The target is ACR from Hyphomicrobiales.

Target sequence: MKRTFGNWKMLAAAFLLLFGGLAVAQTEITFETSRLTLHTATGDHEIVVELAETEQQRQRGLMYRTELAPDHGMIFDLGQPRTASMWMANTLIPLDMVFIRTDGSVAGYYEQAEPGSKRVIASREPVKYVLELAGGQAQAYGLKPGDTVTGPALKQ

Starting minibinder sequence: MSPMREISEIVEYFVEKGLMPLERFYSYSKKEVKERLEIAKEIRERLGEDNEDINKLIRILELLLKIMENPDLILEGDENEERKFKYKFQ

Co-folded model of the target and the binder:
């Protein structure tokens, strides 16, 4: 069946309606910084984090970065507990992804996400935050599910 | 095929066709997914039941609801991914 409105245009409209409108990537996106502390069996580890709080900031994330210091990261604030889905498209460095509940407890983490991978990685439960670290840092800090995260970046 | 692998393949399909923009991150609630699924089904009535693209869109929304209702499916069927996930079990 061939209708007057082209099927590809209807599909494009459906995607915009279903997944929301997109900001043009040409606009400069900046991130404020804050701090948090990982409380693990190996001690307390302070991390300087960039804040991804707006939809545009979360959509960009750490894309195109060529480095991320071991004591640095990005924390994604989802507003409300939600299933987080993410992938490594346009991401040039390996990352660890830490899923953090509203109360600051670590639900779990995904280690060594591969640069450029198009595999979707999703939180196993609704979470309020995702913390991204340089690949290998979660293990280096001794992070375990059930550990706690505190600090001004969590806006507790 | 595991649910997460199927989701990943559908996302890649849409990005390659230009139906979905490249995004690092997306999140959703169960209510939002249910609402979008109903809209997608209405669109399918106009496009035809054999339209591959709208069927894949409906499928990914159904898979998202499935994993929200049974999160253990996130790890099912992919032992390599299971080794990369660290979750608390007793």
């Amino acid at each position: 069946m061939k209708r007057t409105f082209g099927n590809w245009k209807m599909l494009a409209a459906a995607f915009l309606l279903l997944f929301g409108g997109l900001a043009v990537a040409q606009t400069e996106i900046t991130f404020e910084t804050s701090r948090l502390t990982l409380h693990t069996a190996t001690g307390d580890h302070e991390i300087v984090v960039e804040l991804a709080e707006t939809e545009q900031q979360r959509q960009r994330g750490l894309m195109y970065r060529t480095e991320l210091a071991p004591d640095h990261g990005m924390i994604f604030d989802l507003g409300q507990p939600r299933t987080a889905s993410m992938w490594m498209a346009n991401t040039l460095i390996p990352l660890d992804m830490v899923f953090i509940r509203t109360d600051g407890s670590v639900a779990g983490y995904y280690e060594q996400a591969e640069p450029g991978s198009k595999r979707v990685i999703a939180s196993r439960e609704p979470v309020k935050y995702v913390l991204e670290l340089a690949g290998g840092q979660a293990q280096a800090y001794g992070l375990k599910p059930g550990d706690t995260v505190t600090g001004p970046a969590l806006k507790q | 095929m595991s649910p997460m692998r199927e989701i990943s393949e559908i996302v890649e399909y849409f990005v390659e066709k230009g139906l979905m923009p490249l995004e690092r991150f997306y999140s959703y609630s169960k209510k939002e997914v249910k609402e979008r699924l109903e809209i997608a089904k209405e669109i399918r009535e106009r496009l035809g039941e054999d339209n591959e693209d709208i069927n894949k869109l409906i499928r990914i929304l159904e898979l998202l609801l499935k994993i929200m209702e049974n999160p253990d499916l996130i790890l099912e069927g992919d032992e390599n991914e299971e080794r990369k996930f660290k979750y608390k079990f007793q």

All structures and effects on binding described here are computational predictions, and none has been measured.

The S27R variant is predicted to bind more weakly than the starting design. The mutation replaces a small polar side chain in the binder's strand with a long, positively charged one. Neither design can be placed reliably on the target, so no contact explains the difference. S27 is retained.

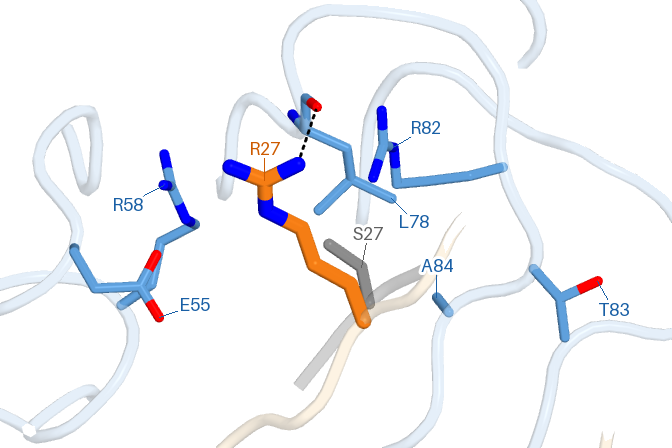
S27R is shown near target R58, L78 and R82, with the old side chain in gray, the new one in orange and target residues in blue. These views use one predicted model apiece and draw its polar contacts as dashes; the text counts only contacts that most of the models share.

S29T with R46E is a predicted improvement, and this variant becomes the working design. The binder now takes a defined position, with its loop residue T29 against target R82 and its helix 2 residue E46 against target M10. Either mutation could be responsible.

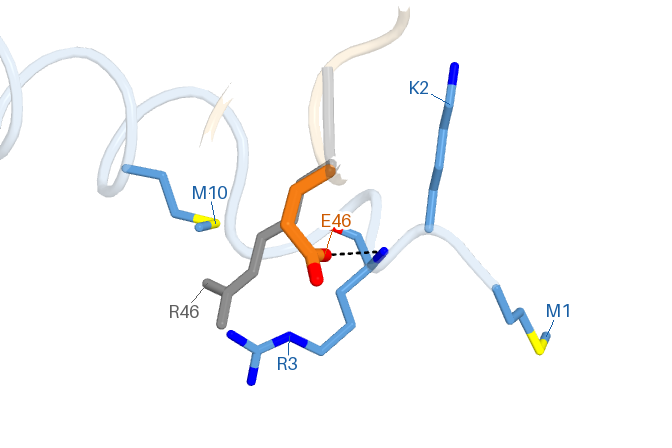
R46E is shown with target M1, K2, R3 and M10.

The predicted effect of R83V is to leave binding about as it is. Binder R83, in helix 5, only grazes target E111, and valine makes no persistent contact, so there appears to be little to lose at this position. The working design stays the same.

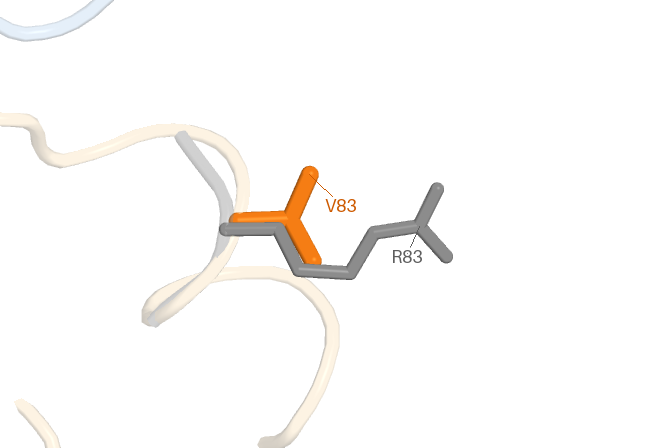
R83V is shown, with no target residue near enough to draw.

R36L with Y87V greatly weakens predicted binding and is set aside. In the working design, R36 in helix 2 lies against target L17 and L18 and hydrogen-bonds to the L17 backbone. Binder Y87, in the C-terminal loop, contacts target A107, G108, R124 and E125 and hydrogen-bonds to the E125 backbone. Neither new side chain can form such bonds, and the variant has no reliable placement, but the two effects cannot be separated here.

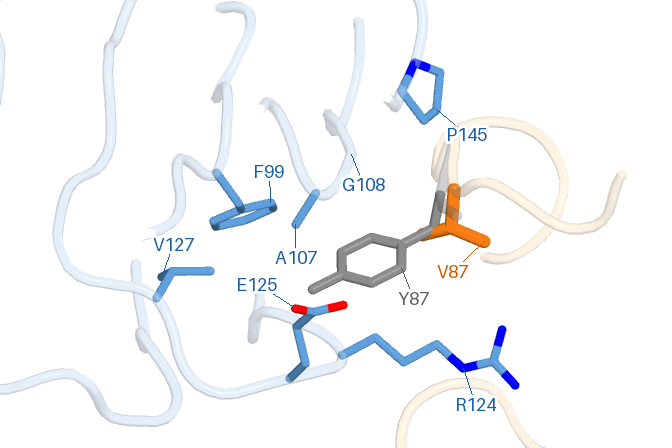
Y87V is shown with target A107, G108, R124 and E125.

With M20E, the binder's modelled hold on the target is looser. Its loop residue M20 rests on target F19, whereas the glutamate variant has no well-defined binding mode. A charged carboxylate is probably a poor substitute for methionine against a nonpolar ring, and M20 stays.

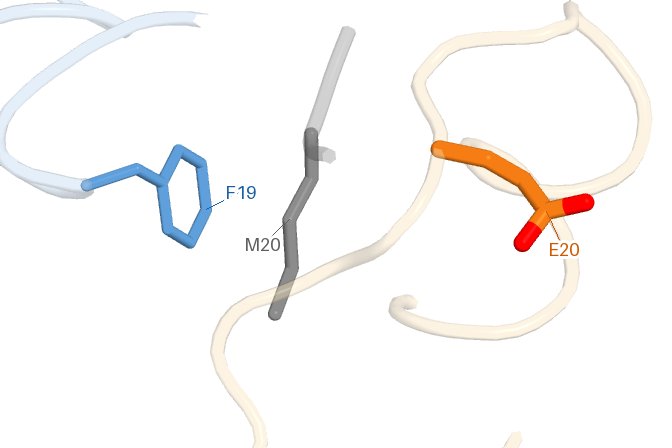
M20E is shown beside target F19, with the variant laid onto the earlier design's pose.

The variant carrying P21N and I54F is expected to bind far more weakly than the working design, and it is dropped. Binder P21, in a loop, only brushes target F19 and G21, while I54 in helix 3 contacts target L11. After mutation the binder's position is uncertain. Losing proline may loosen the loop, or phenylalanine may crowd the helix contact.

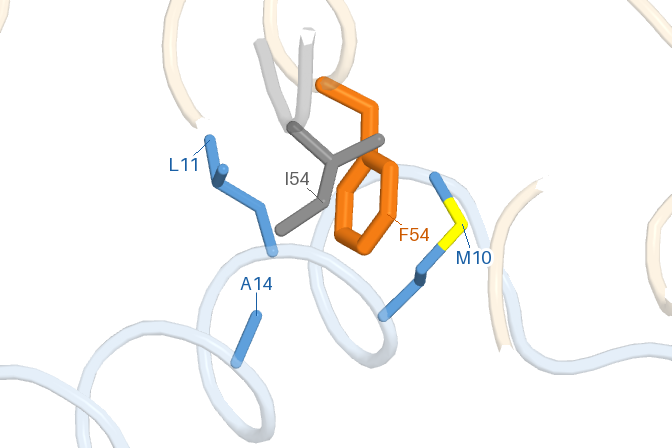
I54F is shown with target M10, L11 and A14.

F14D with G48W is predicted to be a severe impairment, and neither mutation is kept. Binder F14, in helix 1, sits against target F15 and F19, whereas the binder's loop residue G48 has no lasting contact. The variant cannot be placed on the target with confidence. Putting a charge in an aromatic cluster is a plausible cause, although replacing a flexible glycine with tryptophan could also strain the binder.

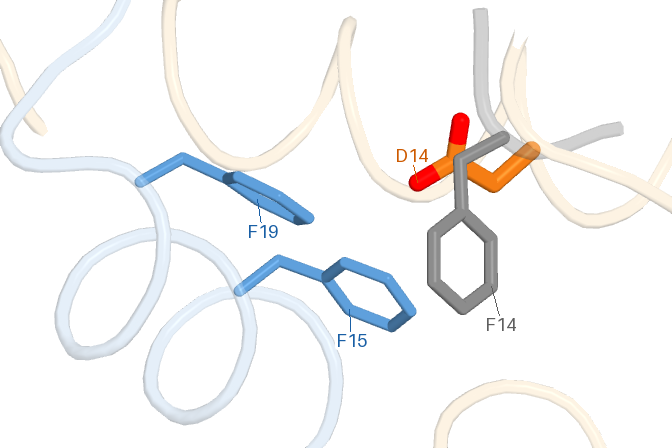
F14D is shown with target F15 and F19, with the variant superimposed on the earlier design's pose.

The computed effect of F25I is to strengthen binding, and the mutation joins the working design. In the binder's strand, F25 contacts target F76, L78, A84, M86 and V130. Isoleucine keeps F76, A84 and M86 and adds R58. Nearby, binder L22 and R24 gain contacts with target M63 and G61, respectively, although binder E23 approaches the like-charged target E55 and binder S27 loses a hydrogen bond to target R82. The smaller, β-branched side chain may suit the strand and let the preceding loop settle closer.

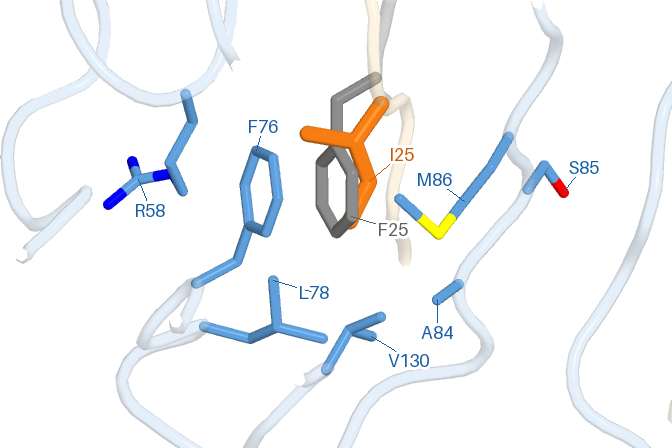
F25I is shown among target R58, F76, L78, A84, M86 and V130.

Y87R sharply weakens predicted binding, so the tyrosine stays. Binder Y87 lies against target A107, G108 and R124 and hydrogen-bonds to the R124 backbone, but with arginine no dependable complex emerges. Taken with the earlier variant containing Y87V, this suggests that the site needs a broad aromatic ring, which neither replacement supplies.

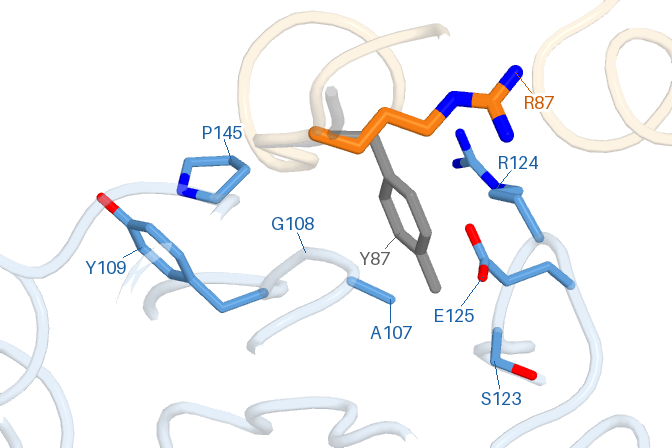
Y87R is shown with target A107, G108, R124 and P145.

With R83V and Q90D together, the predicted hold is much tighter, and both are carried forward. Direct contacts do not explain the gain: binder position 83 only skims target E111 before and after, and the C-terminal position 90 stays unengaged. Elsewhere, binder S27 regains its hydrogen bond to target R82, and binder Y28 exchanges a bond to the target L18 backbone for one to S85 and a contact with T83. R83V alone is neutral in an earlier background, which hints at Q90D or the combination without isolating either.

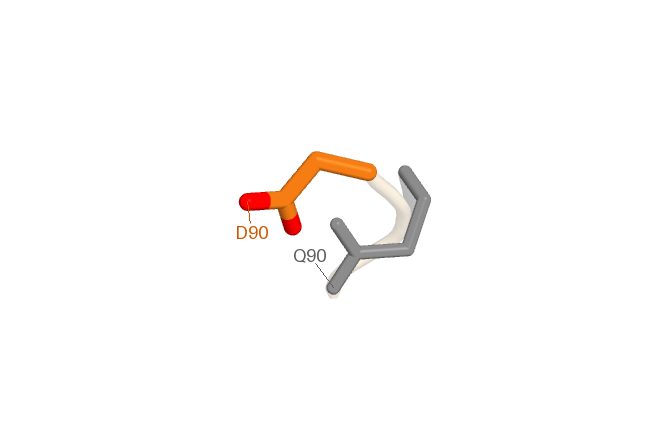
Q90D is shown, with no target residue within drawing range.

The L19M variant is predicted to bind more weakly than the working design and is not kept. Both side chains at this binder loop position touch target F15, and methionine also reaches target W8, while binder L61 gains target L18. These added contacts do not account for the decline, though methionine's greater flexibility may carry a cost.

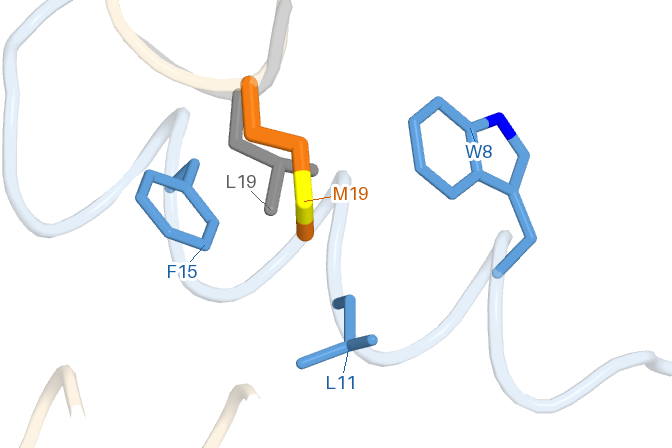
L19M is shown with target W8, L11 and F15.

I60Y is a computed improvement and enters the working design. Binder I60, in helix 3, has no regular target partner, but tyrosine reaches target F19, plausibly extending the nonpolar cover around that ring. Binder I25 also gains target L78. Binder Y28 loses packing against target T83 and S85 and its bond to the S85 side chain, so these interactions seem dispensable.

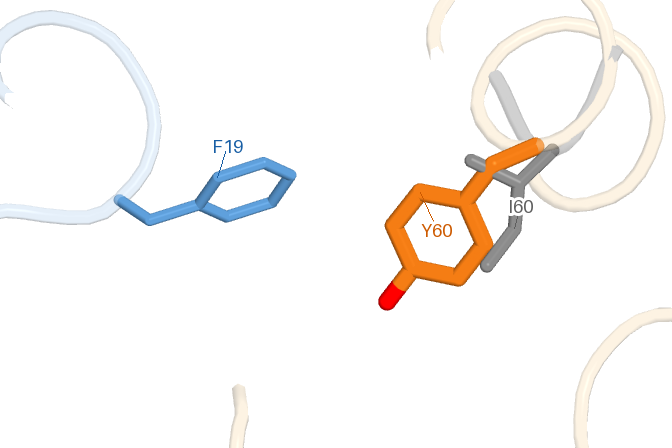
I60Y is shown beside target F19.

The expected effect of E23S with R36Y is to leave binding much as it is, and the pair is not adopted. At binder loop position 23, serine keeps the contact with target Q59 and the backbone hydrogen bond to target W87. It gives up the hydrogen bond to Q59 but removes a negative charge near target E55, and these changes may offset each other. Binder Y36 loses the arginine's contacts with target L18, suggesting that they are not essential.

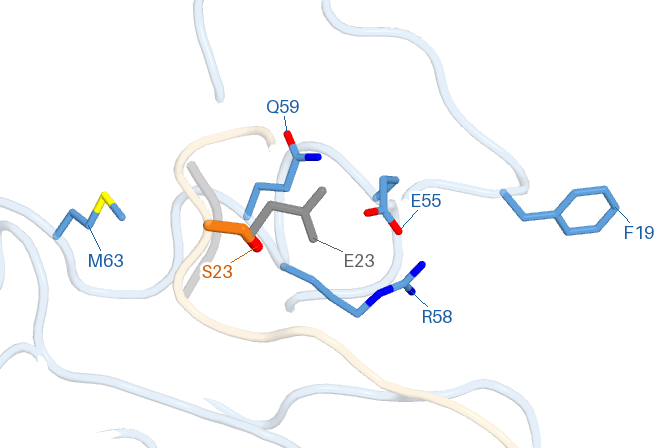
E23S is shown with target E55, R58 and Q59.

E12Y with L75V leaves predicted binding essentially unchanged, and neither is carried forward. Binder E12, in helix 1, forms a salt bridge with target K118. Tyrosine instead lies against target K118 and W87, perhaps trading charge pairing for comparable packing. In binder helix 4, L75V removes only a marginal contact with target R124.

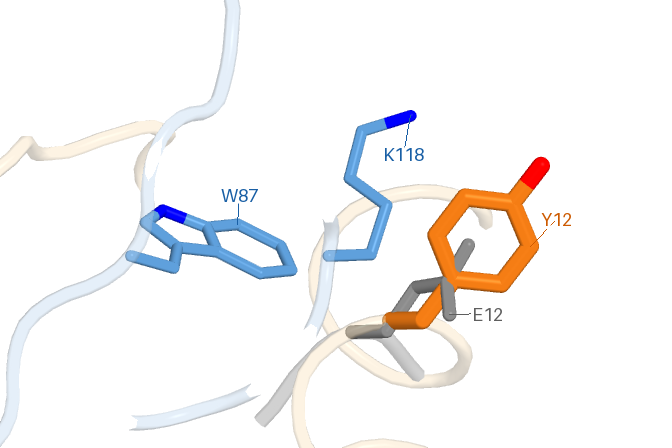
E12Y is shown with target W87 and K118.

With R24Y and S27Y, the modelled hold is much looser, and both are rejected. The binder's loop residue R24 forms a salt bridge with target E132 and backbone hydrogen bonds with target Q59 and W87. Tyrosine makes broader contact and hydrogen-bonds to E132, but loses the salt bridge and the bonds to W87. Binder Y27 gains a hydrogen bond to target R58 while losing those that serine makes to target R82. Either loss may matter, and the S27R result is also consistent with a preference for a small residue at position 27.

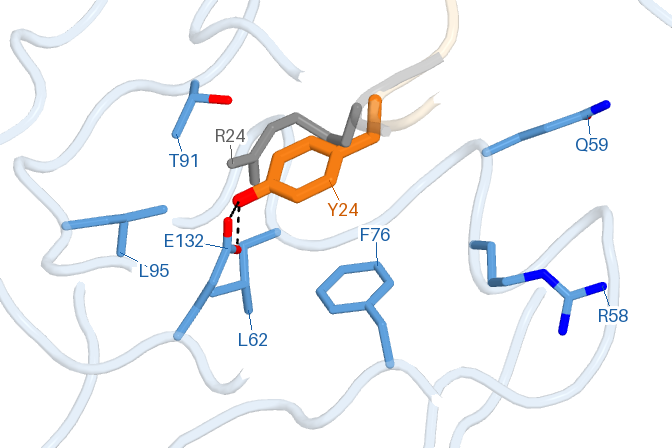
R24Y is shown with target Q59, L62, F76 and E132.

The variant with E23I and I74F is predicted to bind less well than the working design, which is retained. Like serine, isoleucine at binder position 23 loses the hydrogen bond to target Q59, so that loss alone is an unlikely cause. Binder F74, in helix 4, keeps the contacts with target A122 and R124. Despite gains near the binder's C-terminus, its L22, R24 and I25 lose contact with target M63, G61 and L78, respectively. This segment may be seated less well, through either mutation.

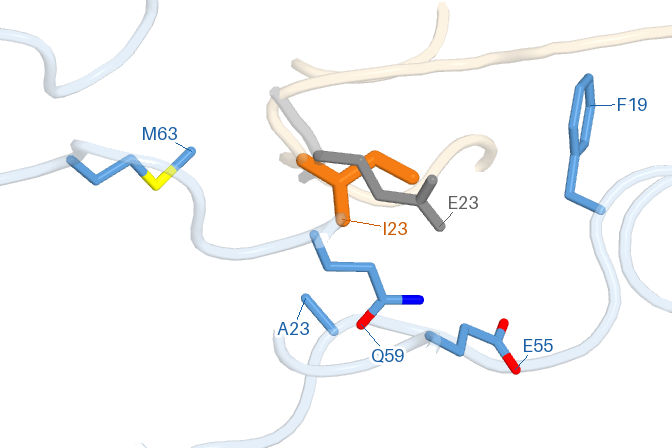
E23I is shown with target E55, Q59 and M63.

L47W with M68L is a predicted impairment and is not adopted. Binder L47, in helix 2, fits against target N7, M10 and L11, whereas tryptophan contacts R3 and M10, and neighbouring binder E46 loses its contact with M10. Binder position 68, in helix 3, touches target T83 with either side chain. Excess bulk at position 47 is a reasonable explanation, though M68L may contribute.

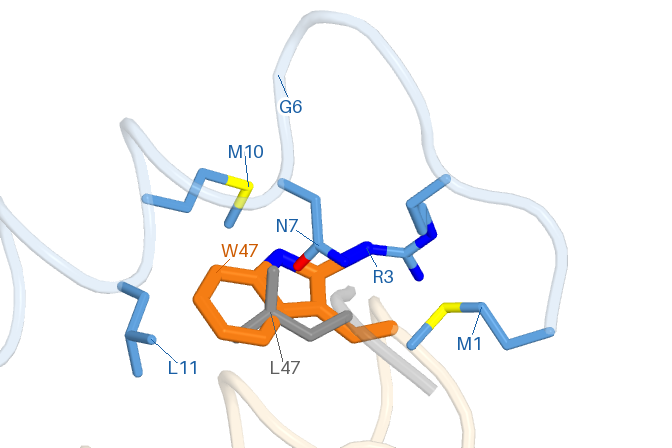
L47W is shown with target R3, N7, M10 and L11.

The best design overall carries F25I, S29T, R46E, I60Y, R83V and Q90D. It has a confidently modelled interface and is predicted to bind far better than the starting design.

Final sequence: MSPMREISEIVEYFVEKGLMPLERIYSYTKKEVKERLEIAKEIREELGEDNEDINKLIRYLELLLKIMENPDLILEGDENEEVKFKYKFD

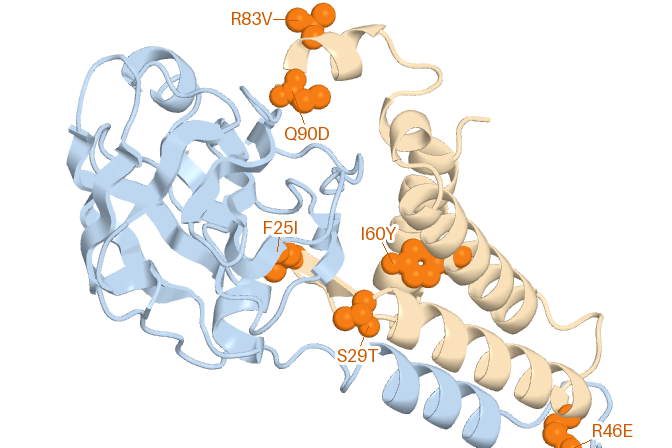
The final complex is shown with the target in pale blue, the binder in pale orange and the side chains that differ from the start as orange spheres.

Against this target, the predictions favor a binder strand whose Y26 and Y28 pair with the backbone of target S85 and T83. In and beside that strand, they favor isoleucine over phenylalanine at position 25 for the hydrophobic patch around target F76 and M86. They also appear to favor arginine at 24 to pair with target E132 and a small hydrogen-bonding residue at 27 beside target R82.

The target's helical surface from M10 to F19 is predicted to be best met by nonpolar and aromatic side chains, including binder F14, L19, M20, L47 and Y60. At another site, the predictions favor tyrosine at binder position 87 against target A107, G108 and R124. Binder T29, E46, V83 and D90 belong to favorable pairs, but their individual roles are unresolved, and positions 12, 23, 36 and 75 tolerate at least some substitution.

The predictions argue against acidic residues facing target F15 and F19, loss of the ring at binder position 87 and, less certainly, added bulk at binder positions 27, 47 and 54. Extra contacts alone do not ensure stronger predicted binding, particularly when they come at the expense of backbone hydrogen bonds.